The starting design is an antibody Fv modelled against KhpA, an RNA-binding protein from Staphylococcaceae. Its loops lie across the target's helices and reach onto the neighbouring strands.

Target sequence: MEKLIQTIIVPLVDYPENINISKDEQDSSITFSIDVHEEDVGRIIGKKGRMIKAIRTIVSGSMNEHGKKVFVEVN

Starting design: VH: EVQLVQSGAEVKKPGESLKISCKGSGYDFTSHYIGWVRQMPGKGLEWMGIIFPKYSITRYSPSFQGQVTISADKSITTAYLQWSSLKASDTAMYYCARGEQYDILRYWGQGTLVTVSS VL: DIVMTQTPLSSPVTLGQPASISCRSSQSLPLLADNYGLSWLQQRPGQPPRLLIYDSNDRASGVPDRFSGSGAGTDFTLKISRVEAEDVGVYYCMQNLEDPNTFGGGTKVEIK

The predicted pose of the binder on its target:
């Protein structure tokens, strides 16, 4: 899953070497935290905030089969 | 455990400046966005803008761009909403809310009532 | 900006009976094929808003299962299966598809 997130994010950023994805797994949920370079945060948010919402939806849809609710945060 | 505590009610005159605050606790302040929402008396809700406190990255509703300043001081886990010159039409309740996954407003402050009258 | 229109303005309901609130957006709210950027908020008298539903049909943590959201495209519904006294308040839909997020005008739920 982290590799899927990385595959989605790498084309969107100027500093792919600064991408760091961490996972916090709880009993009923999983949170993925995506760290990107400060200068790339705006690209990840996207015009009118639409890119970050699309990323969240793709990642959450991919994880539903694990029976846990998936959350995505950009840090 | 997550709490957003806002500064107290304000009574102001037109033309005065104001800065109201929203202090977050019980979470890593730099890991979430903070949004500001206006509710005029007897009216519905209006999204004003959002800030990512880690880098002080702000996005404003066009209706509020240039009318207010959203800022944060991460060293004291506090977000701010600021006017340089208040108008009577700024009379409203102002809420801060913590954004989950950018703009899903899960946790809300108690609100700050701002009254602007001559 | 995306305009959100709620109906009804007021919904008087007998305790224990269902309530249904509609929200229509001026444009479709898809995030992906099966997800829509729509939240439902509850505001009890004298209190700040509280998140009930996000992504059109996902219940927020701690929200009772008598609250459910449904809909797609431009038409969304919040249902309360059995209204309780603590459900009195104003309910707002909010689109989370794009900035600026925008709210419906609100629906007041009150006990008849």
């Amino acid at each position: 899953m982290e590799k899927l997130i990385q595959t989605i994010i790498v084309p969107l950023v100027d500093y792919p070497e600064n991408i760091n994805i961490s996972k916090d797994e709880q009993d009923s949920s999983i949170t993925f935290s995506i760290d990107v370079h400060e200068e790339d945060v705006g690209r990840i948010i996207g015009k009118k905030g639409r890119m970050i919402k699309a990323i969240r939806t793709i990642v959450s849809g991919s994880m539903n089969e694990h029976g846990k609710k998936v959350f995505v945060e950009v840090n | 455990e997550v709490q957003l505590v806002q500064s107290g009610a304000e009574v102001k005159k037109p033309g005065e400046s104001l800065k109201i605050s929203c202090k977050g606790s019980g979470y890593d302040f730099t890991s979430h966005y903070i949004g500001w929402v206006r509710q005029m008396p007897g009216k519905g809700l209006e999204w004003m803008g959002i800030i990512f406190p880690k880098y002080s990255i702000t996005r404003y509703s066009p209706s509020f761009q240039g009318q207010v300043t959203i800022s944060a001081d991460k060293s004291i886990t506090t977000a701010y909403l600021q006017w340089s010159s208040l108008k009577a039409s700024d009379t409203a309740m102002y809420y801060c809310a913590r954004g989950e996954q950018y703009d899903i407003l899960r946790y809300w402050g108690q609100g700050t009532l701002v009254t602007v009258s001559s | 900006d995306i305009v959100m229109t709620q109906t009804p303005l007021s919904s008087p309901v007998t305790l224990g009976q269902p309530a249904s609130i509609s929200c229509r957006s001026s444009q479709s709210l898809p995030l992906l094929a099966d997800n829509y950027g729509l939240s439902w908020l509850q505001q009890r008298p004298g209190q700040p808003p509280r998140l009930l539903i996000y992504d059109s049909n996902d219940r927020a943590s701690g929200v009772p299962d008598r609250f459910s959201g449904s809909g797609a495209g431009t038409d969304f519904t919040l249902k309360i299966s059995r209204v309780e006294a603590e459900d009195v308040g104003v309910y707002y839909c909010m689109q989370n598809l794009e900035d600026p997020n925008t709210f419906g005008g609100g629906t007041k739920v009150e006990i008849k």

Every structure here is predicted, and each effect on binding is judged from the computed interface, with nothing measured. Binder residues carry HC (heavy chain) or LC (light chain), and residues without a prefix belong to KhpA. Numbering runs sequentially along each chain and follows no antibody scheme.

HC Y33, HC Y55, HC I57 and HC Y102 cover a hydrophobic patch formed by the target's V41, I45 and I52, while HC Q101 hydrogen bonds to the strand at V72 and E73. Salt bridges surround them: HC K54 with D35, HC D103 with K53, LC D55 with R56, LC D58 with K69, and LC E98 with K48 and R50. Each design in this ranked series makes one swap in the best design so far and is compared with it.

What does HC D103→Y do in CDR-H3?

Result: It underperforms the starting design in silico by a wide margin. The aspartate forms a salt bridge with K53, and with tyrosine there the binder has no reliable predicted placement. A bulky, neutral ring is probably a poor substitute for the charge that pairs with this lysine.

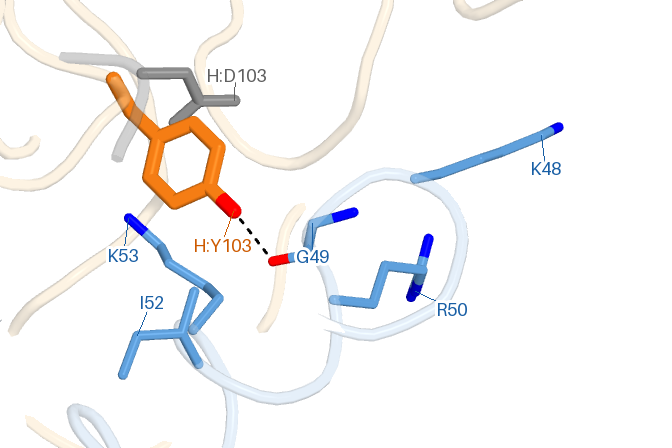
HC D103→Y near K48, R50, I52 and K53, with the old side chain gray, the new one orange and target residues blue. The close-ups each come from a single predicted structure, whose polar contacts are dashed; the text goes by what most predictions agree on, which may be fewer bonds.

How does HC E100→K, a charge reversal in the same loop, fare?

Result: The swap is predicted to destabilize the complex severely. The glutamate sits close to the like-charged E73, so lysine looks attractive on paper, yet the prediction no longer settles on a binding arrangement. The contacts do not explain why.

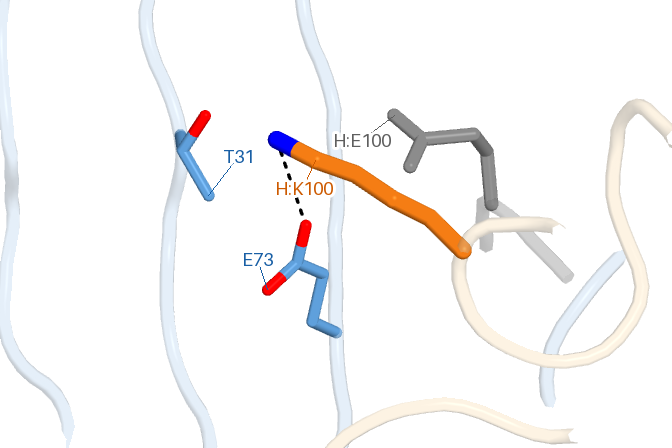
HC E100→K beside the target's T31 and E73.

What about HC S31→R in CDR-H1?

Result: This design outperforms the start in silico, and the swap is carried forward. Serine only grazes E73 and N75, whereas arginine hydrogen bonds to the target's S33 and rests against N75. Its longer reach seems to outweigh the packing lost elsewhere, between HC Y102 and K53 and between LC N35 and T57.

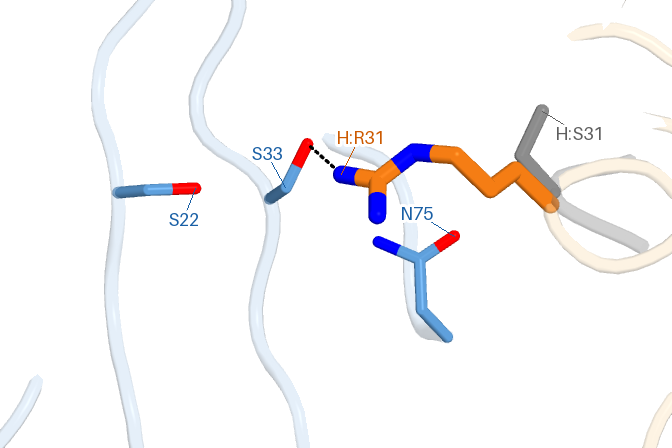
HC S31→R with the target's S22, S33 and N75.

Over in CDR-L2, what follows from LC D55→W?

Result: A large destabilization is predicted. The aspartate pairs with R56, and the tryptophan variant cannot be placed on the target with any certainty. Lost charge pairing, added bulk or both could be responsible.

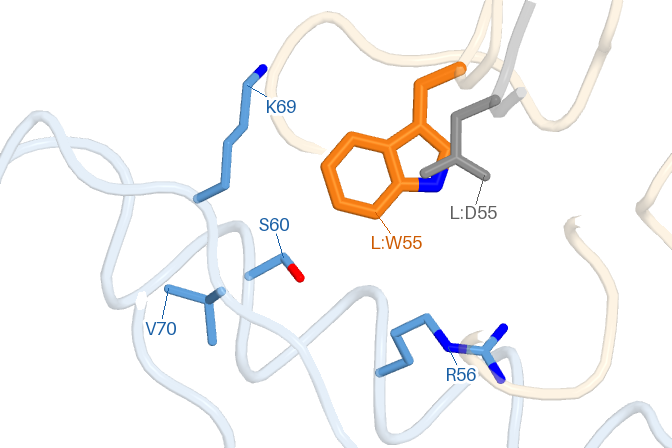
LC D55→W among the target's R56, S60, K69 and V70.

How does the complex respond to HC F52→E in CDR-H2?

Result: The design badly underperforms in silico. Phenylalanine lies against N75, next to the hydrophobic patch, while glutamate yields no dependable model of the complex. Burying a charge where a ring used to sit is likely to be costly.

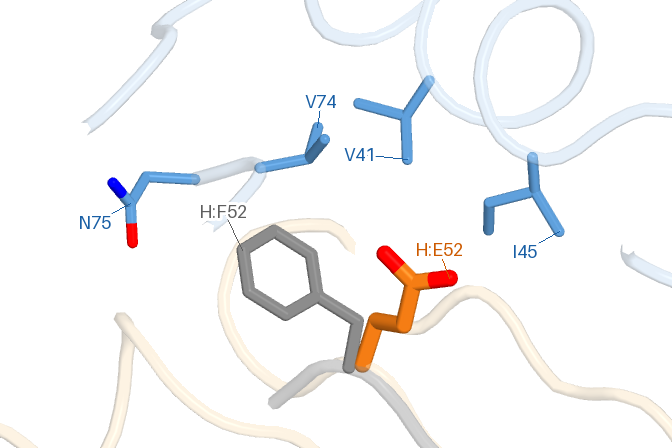
HC F52→E, with the variant laid onto the earlier design's pose, near V41, I45, V74 and N75.

What happens when LC G37→Y adds a side chain in CDR-L1?

Result: The swap is predicted to stabilize the complex, and it joins HC R31 in the best design so far. Glycine makes no lasting contact with the target. Tyrosine leans on K53 and hydrogen bonds to its backbone and to T57, although HC Y102 loses touch with G49. The gain may come from these contacts, or more simply from replacing a flexible glycine with a residue that steadies the loop.

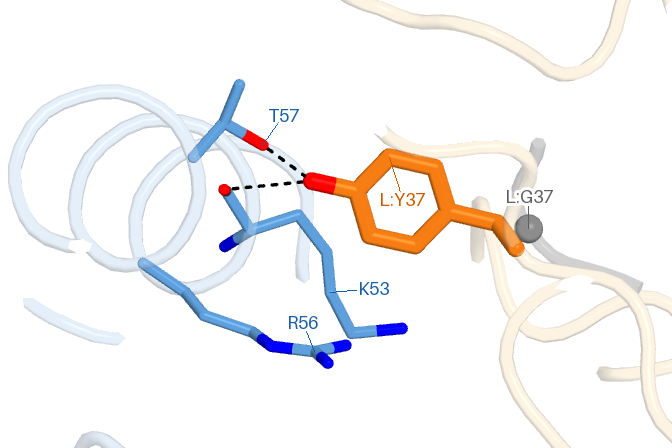
LC G37→Y alongside the target's K53, R56 and T57.

And a tyrosine in CDR-L3, with LC E98→Y?

Result: In silico, it greatly underperforms the best design so far. The glutamate nestles against K48 and R50 and forms a salt bridge with R50. With tyrosine, no clear binding mode emerges, which suggests that this basic stretch of KhpA favors an acidic partner.

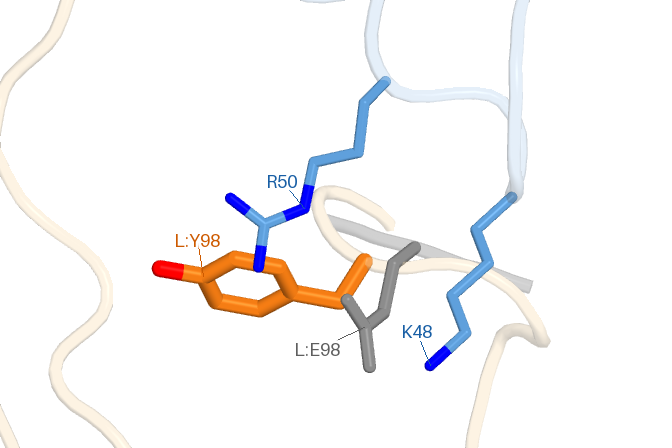
LC E98→Y, with the variant overlaid on the earlier design's pose, beside K48 and R50.

What is the effect of removing a hydroxyl in CDR-H1, with HC Y33→F?

Result: The design outperforms its parent in silico, so HC F33 is kept along with HC R31 and LC Y37. Both rings sit against I45, but phenylalanine gives up the tyrosine's hydrogen bond to the V74 backbone. Meanwhile, HC F52 gains contact with V74 and HC Y102 returns to G49. Closer nonpolar packing may be worth more here than that hydrogen bond.

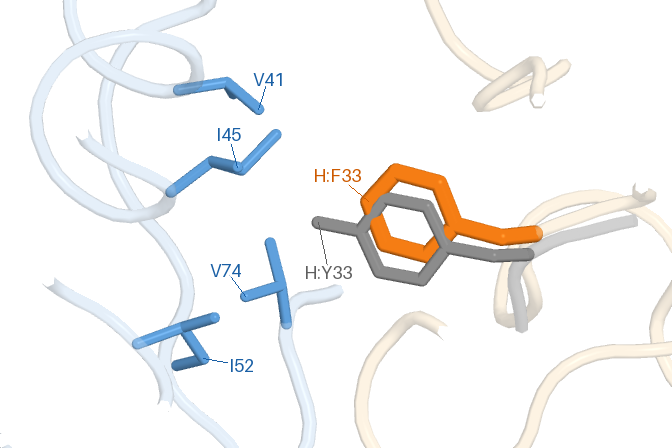
HC Y33→F with the target's V41, I45, I52 and V74.

Where does LC N96→G, in CDR-L3, leave the design?

Result: The complex is predicted to be strongly destabilized. Glycine keeps the asparagine's backbone hydrogen bond to K53, but the surrounding network shifts. HC D103 switches its salt bridge from K53 to R56, and HC Q101 loses its hydrogen bonds to R56 and E73. New links from HC R31 to E73 and from the LC L97 backbone to K53 apparently fail to compensate. The asparagine may help hold the neighbouring CDR-H3 in position.

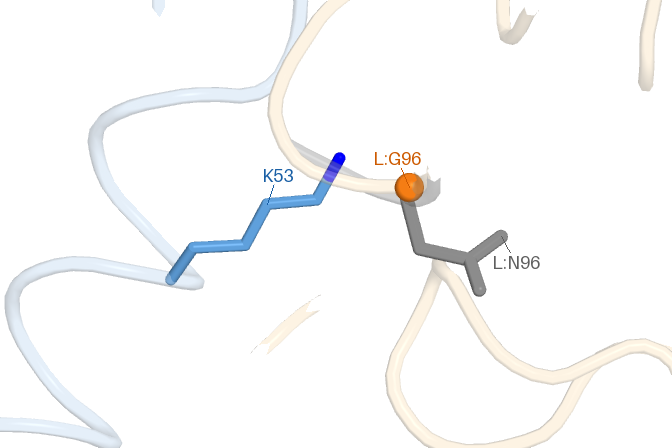
LC N96→G next to the target's K53.

What comes of HC Y102→L in CDR-H3?

Result: It underperforms heavily in silico. Tyrosine spans I45, G49 and I52, while leucine reaches only I52 and K53. HC F33 also comes off I45, and hydrogen bonds from HC R59 to the G42 backbone and from HC Q101 to R56 disappear. Some contacts form with K48 and K69, but the smaller side chain seems to leave the hydrophobic patch poorly covered.

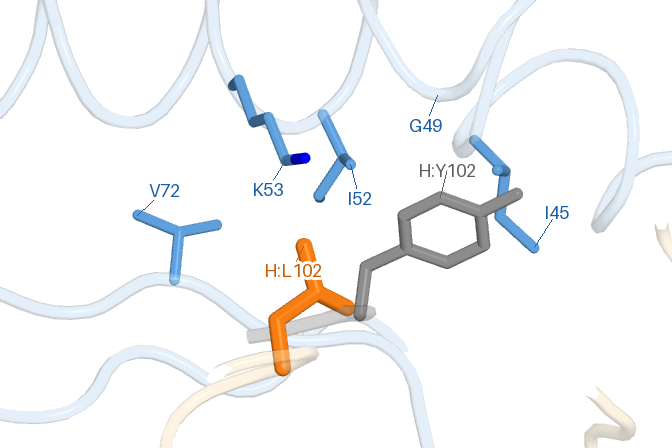
HC Y102→L among the target's I45, G49, I52, K53 and V72.

How does HC E100→Y, an uncharged option at this position, compare?

Result: This swap is predicted to destabilize the complex sharply. Tyrosine removes the like-charge pairing with E73 and meets F71, but the backbone of HC Q101 loses its hydrogen bond to E73. Since lysine also fares poorly, the glutamate may support the loop's shape in a way its target contacts do not reveal.

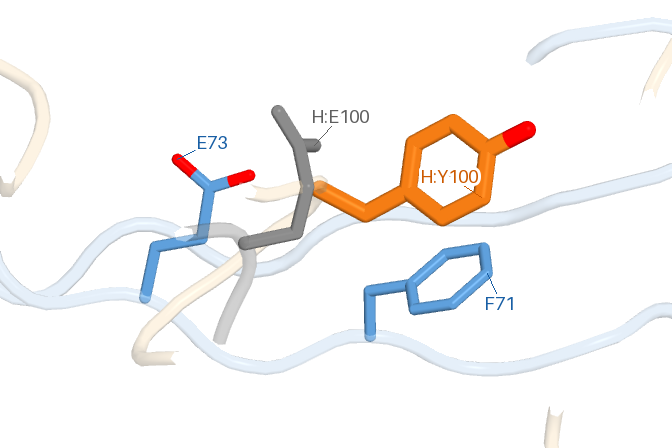
HC E100→Y beside the target's F71 and E73.

What if the next residue is shortened, with HC Q101→N?

Result: The design underperforms in silico, though less drastically than the previous one. Asparagine retains the hydrogen bonds to V72 and E73 and still touches R56, but it loses the hydrogen bond to R56 and the contact with F71. LC D55 and LC D58 gain packing against K69. Glutamine's extra methylene probably lets it engage helix and strand more fully.

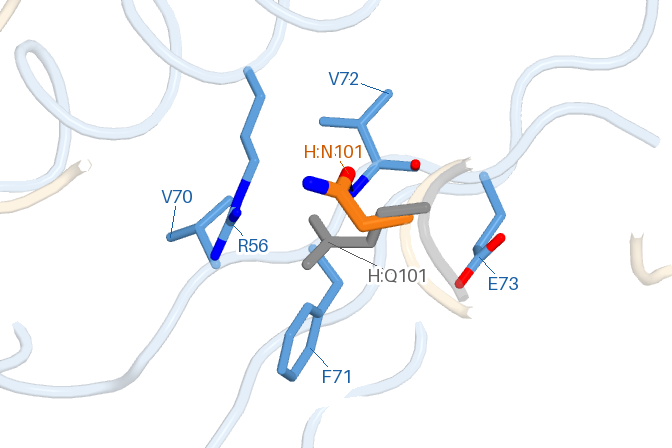
HC Q101→N with the target's R56, F71, V72 and E73.

Back in CDR-L1, what does LC Y37→D change?

Result: Predicted stability is about the same, and the tyrosine stays. Aspartate merely brushes K53 and R56, giving up the tyrosine's packing and hydrogen bonds, and LC N35 loses its bond to S60. Those contacts therefore look dispensable. Perhaps replacing glycine is what counts, or a negative charge near these basic residues offsets the loss.

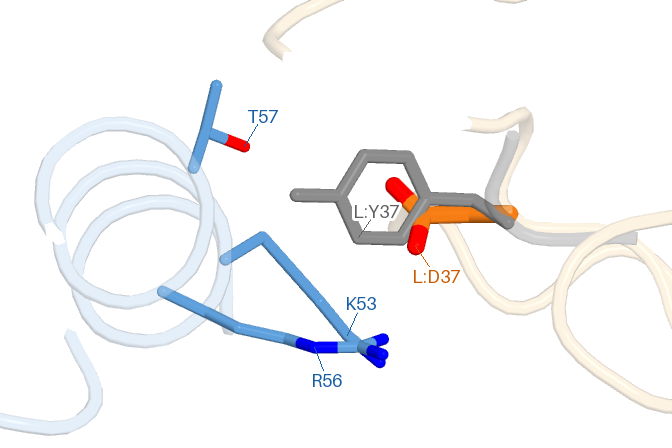
LC Y37→D near the target's K53, R56 and T57.

How does an acid do in CDR-H3, with HC Y102→E?

Result: It is predicted to destabilize the complex greatly. The tyrosine covers I45, G49 and I52, and with glutamate the binder's position becomes uncertain. Together with the leucine design, this points to a preference for a broad aromatic ring on this nonpolar surface.

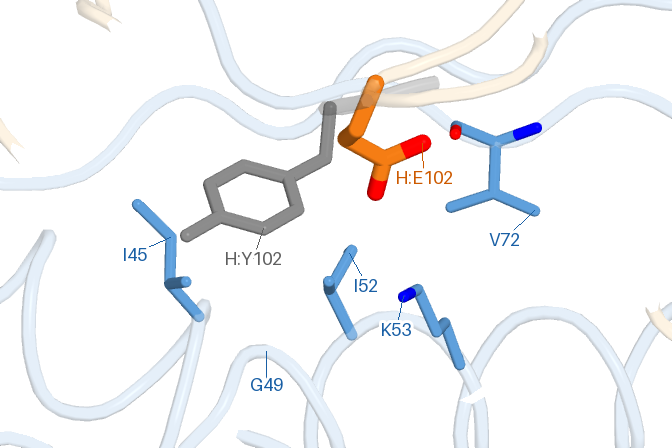
HC Y102→E among the target's I45, G49, I52, K53 and V72.

What does LC D34→W bring to CDR-L1?

Result: The design roughly ties with the best design so far in silico and is not carried forward. Aspartate has only glancing contact with N64 and K69, whereas tryptophan lies against G61. LC L31 picks up K53 and A54, and LC N35 trades its hydrogen bond to S60 for contact with T57. The added packing brings no clear predicted benefit.

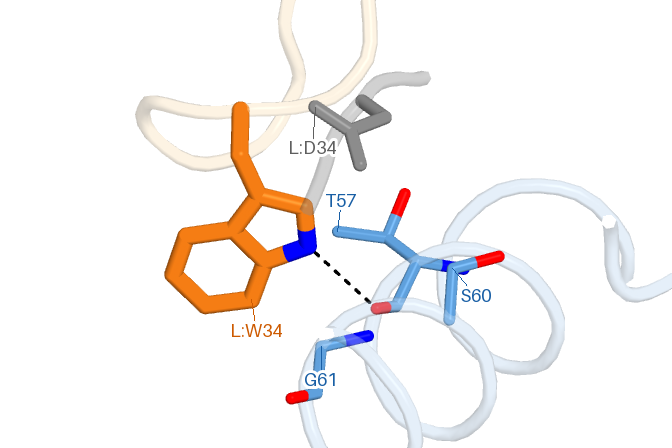
LC D34→W, with the old binder laid onto the new pose, near T57, S60 and G61.

One position along, how does LC N35→L perform?

Result: Computed stability hardly moves, so the asparagine remains. Its hydrogen bonds to R56 and S60 give way to leucine packing against R56, and LC L31 gains contact with A54. Polar and nonpolar contacts seem to trade about evenly here.

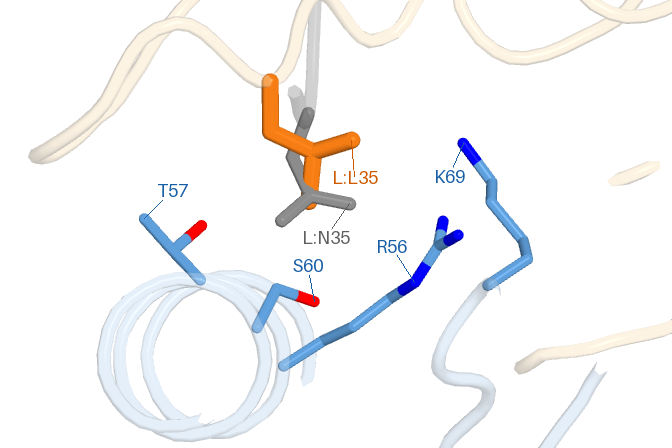
LC N35→L with the target's R56, T57, S60 and K69.

What about adding a hydroxyl in the same loop, with LC A33→S?

Result: The two designs are about level in silico, and alanine is retained. Either side chain only skims T57, so the hydroxyl probably has little to act on.

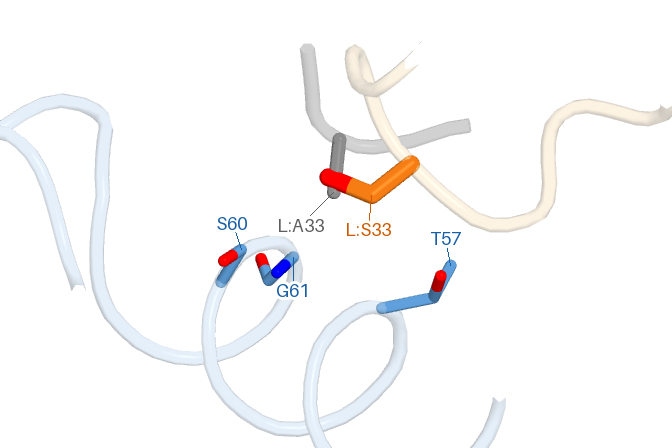
LC A33→S near the target's T57, S60 and G61.

The best design overall combines HC S31→R, HC Y33→F and LC G37→Y. It far outperforms the start in silico, and its interface is predicted with confidence.

Final design: VH: EVQLVQSGAEVKKPGESLKISCKGSGYDFTRHFIGWVRQMPGKGLEWMGIIFPKYSITRYSPSFQGQVTISADKSITTAYLQWSSLKASDTAMYYCARGEQYDILRYWGQGTLVTVSS VL: DIVMTQTPLSSPVTLGQPASISCRSSQSLPLLADNYYLSWLQQRPGQPPRLLIYDSNDRASGVPDRFSGSGAGTDFTLKISRVEAEDVGVYYCMQNLEDPNTFGGGTKVEIK

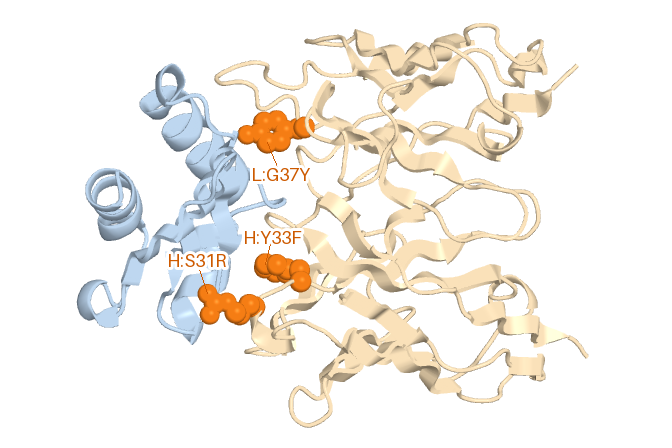
The whole final complex, with KhpA pale blue, the binder pale orange and the side chains that differ from the start as orange spheres.

Against KhpA, the predictions favor aromatic rings over the hydrophobic patch and the strand beside it: HC Y102 across I45, G49 and I52, HC F33 on I45, and HC F52 against V74 and N75. They also favor acids facing the target's basic residues, with HC D103 at K53, LC D55 at R56 and K69, and LC E98 at R50. Reach appears useful at HC Q101, which links R56 to the strand from F71 to E73, and at HC R31. At LC position 37, tyrosine does better than glycine and aspartate does about as well as tyrosine, while LC positions 33 to 35 tolerate the swaps tried.

The same predictions argue against putting acids in place of HC F52 or HC Y102, trading the salt-bridging acids for bulky aromatics, or shrinking HC Q101 or HC Y102. They also favor keeping LC N96 and HC E100, whose side chains seem to matter more than their direct contacts with the target suggest.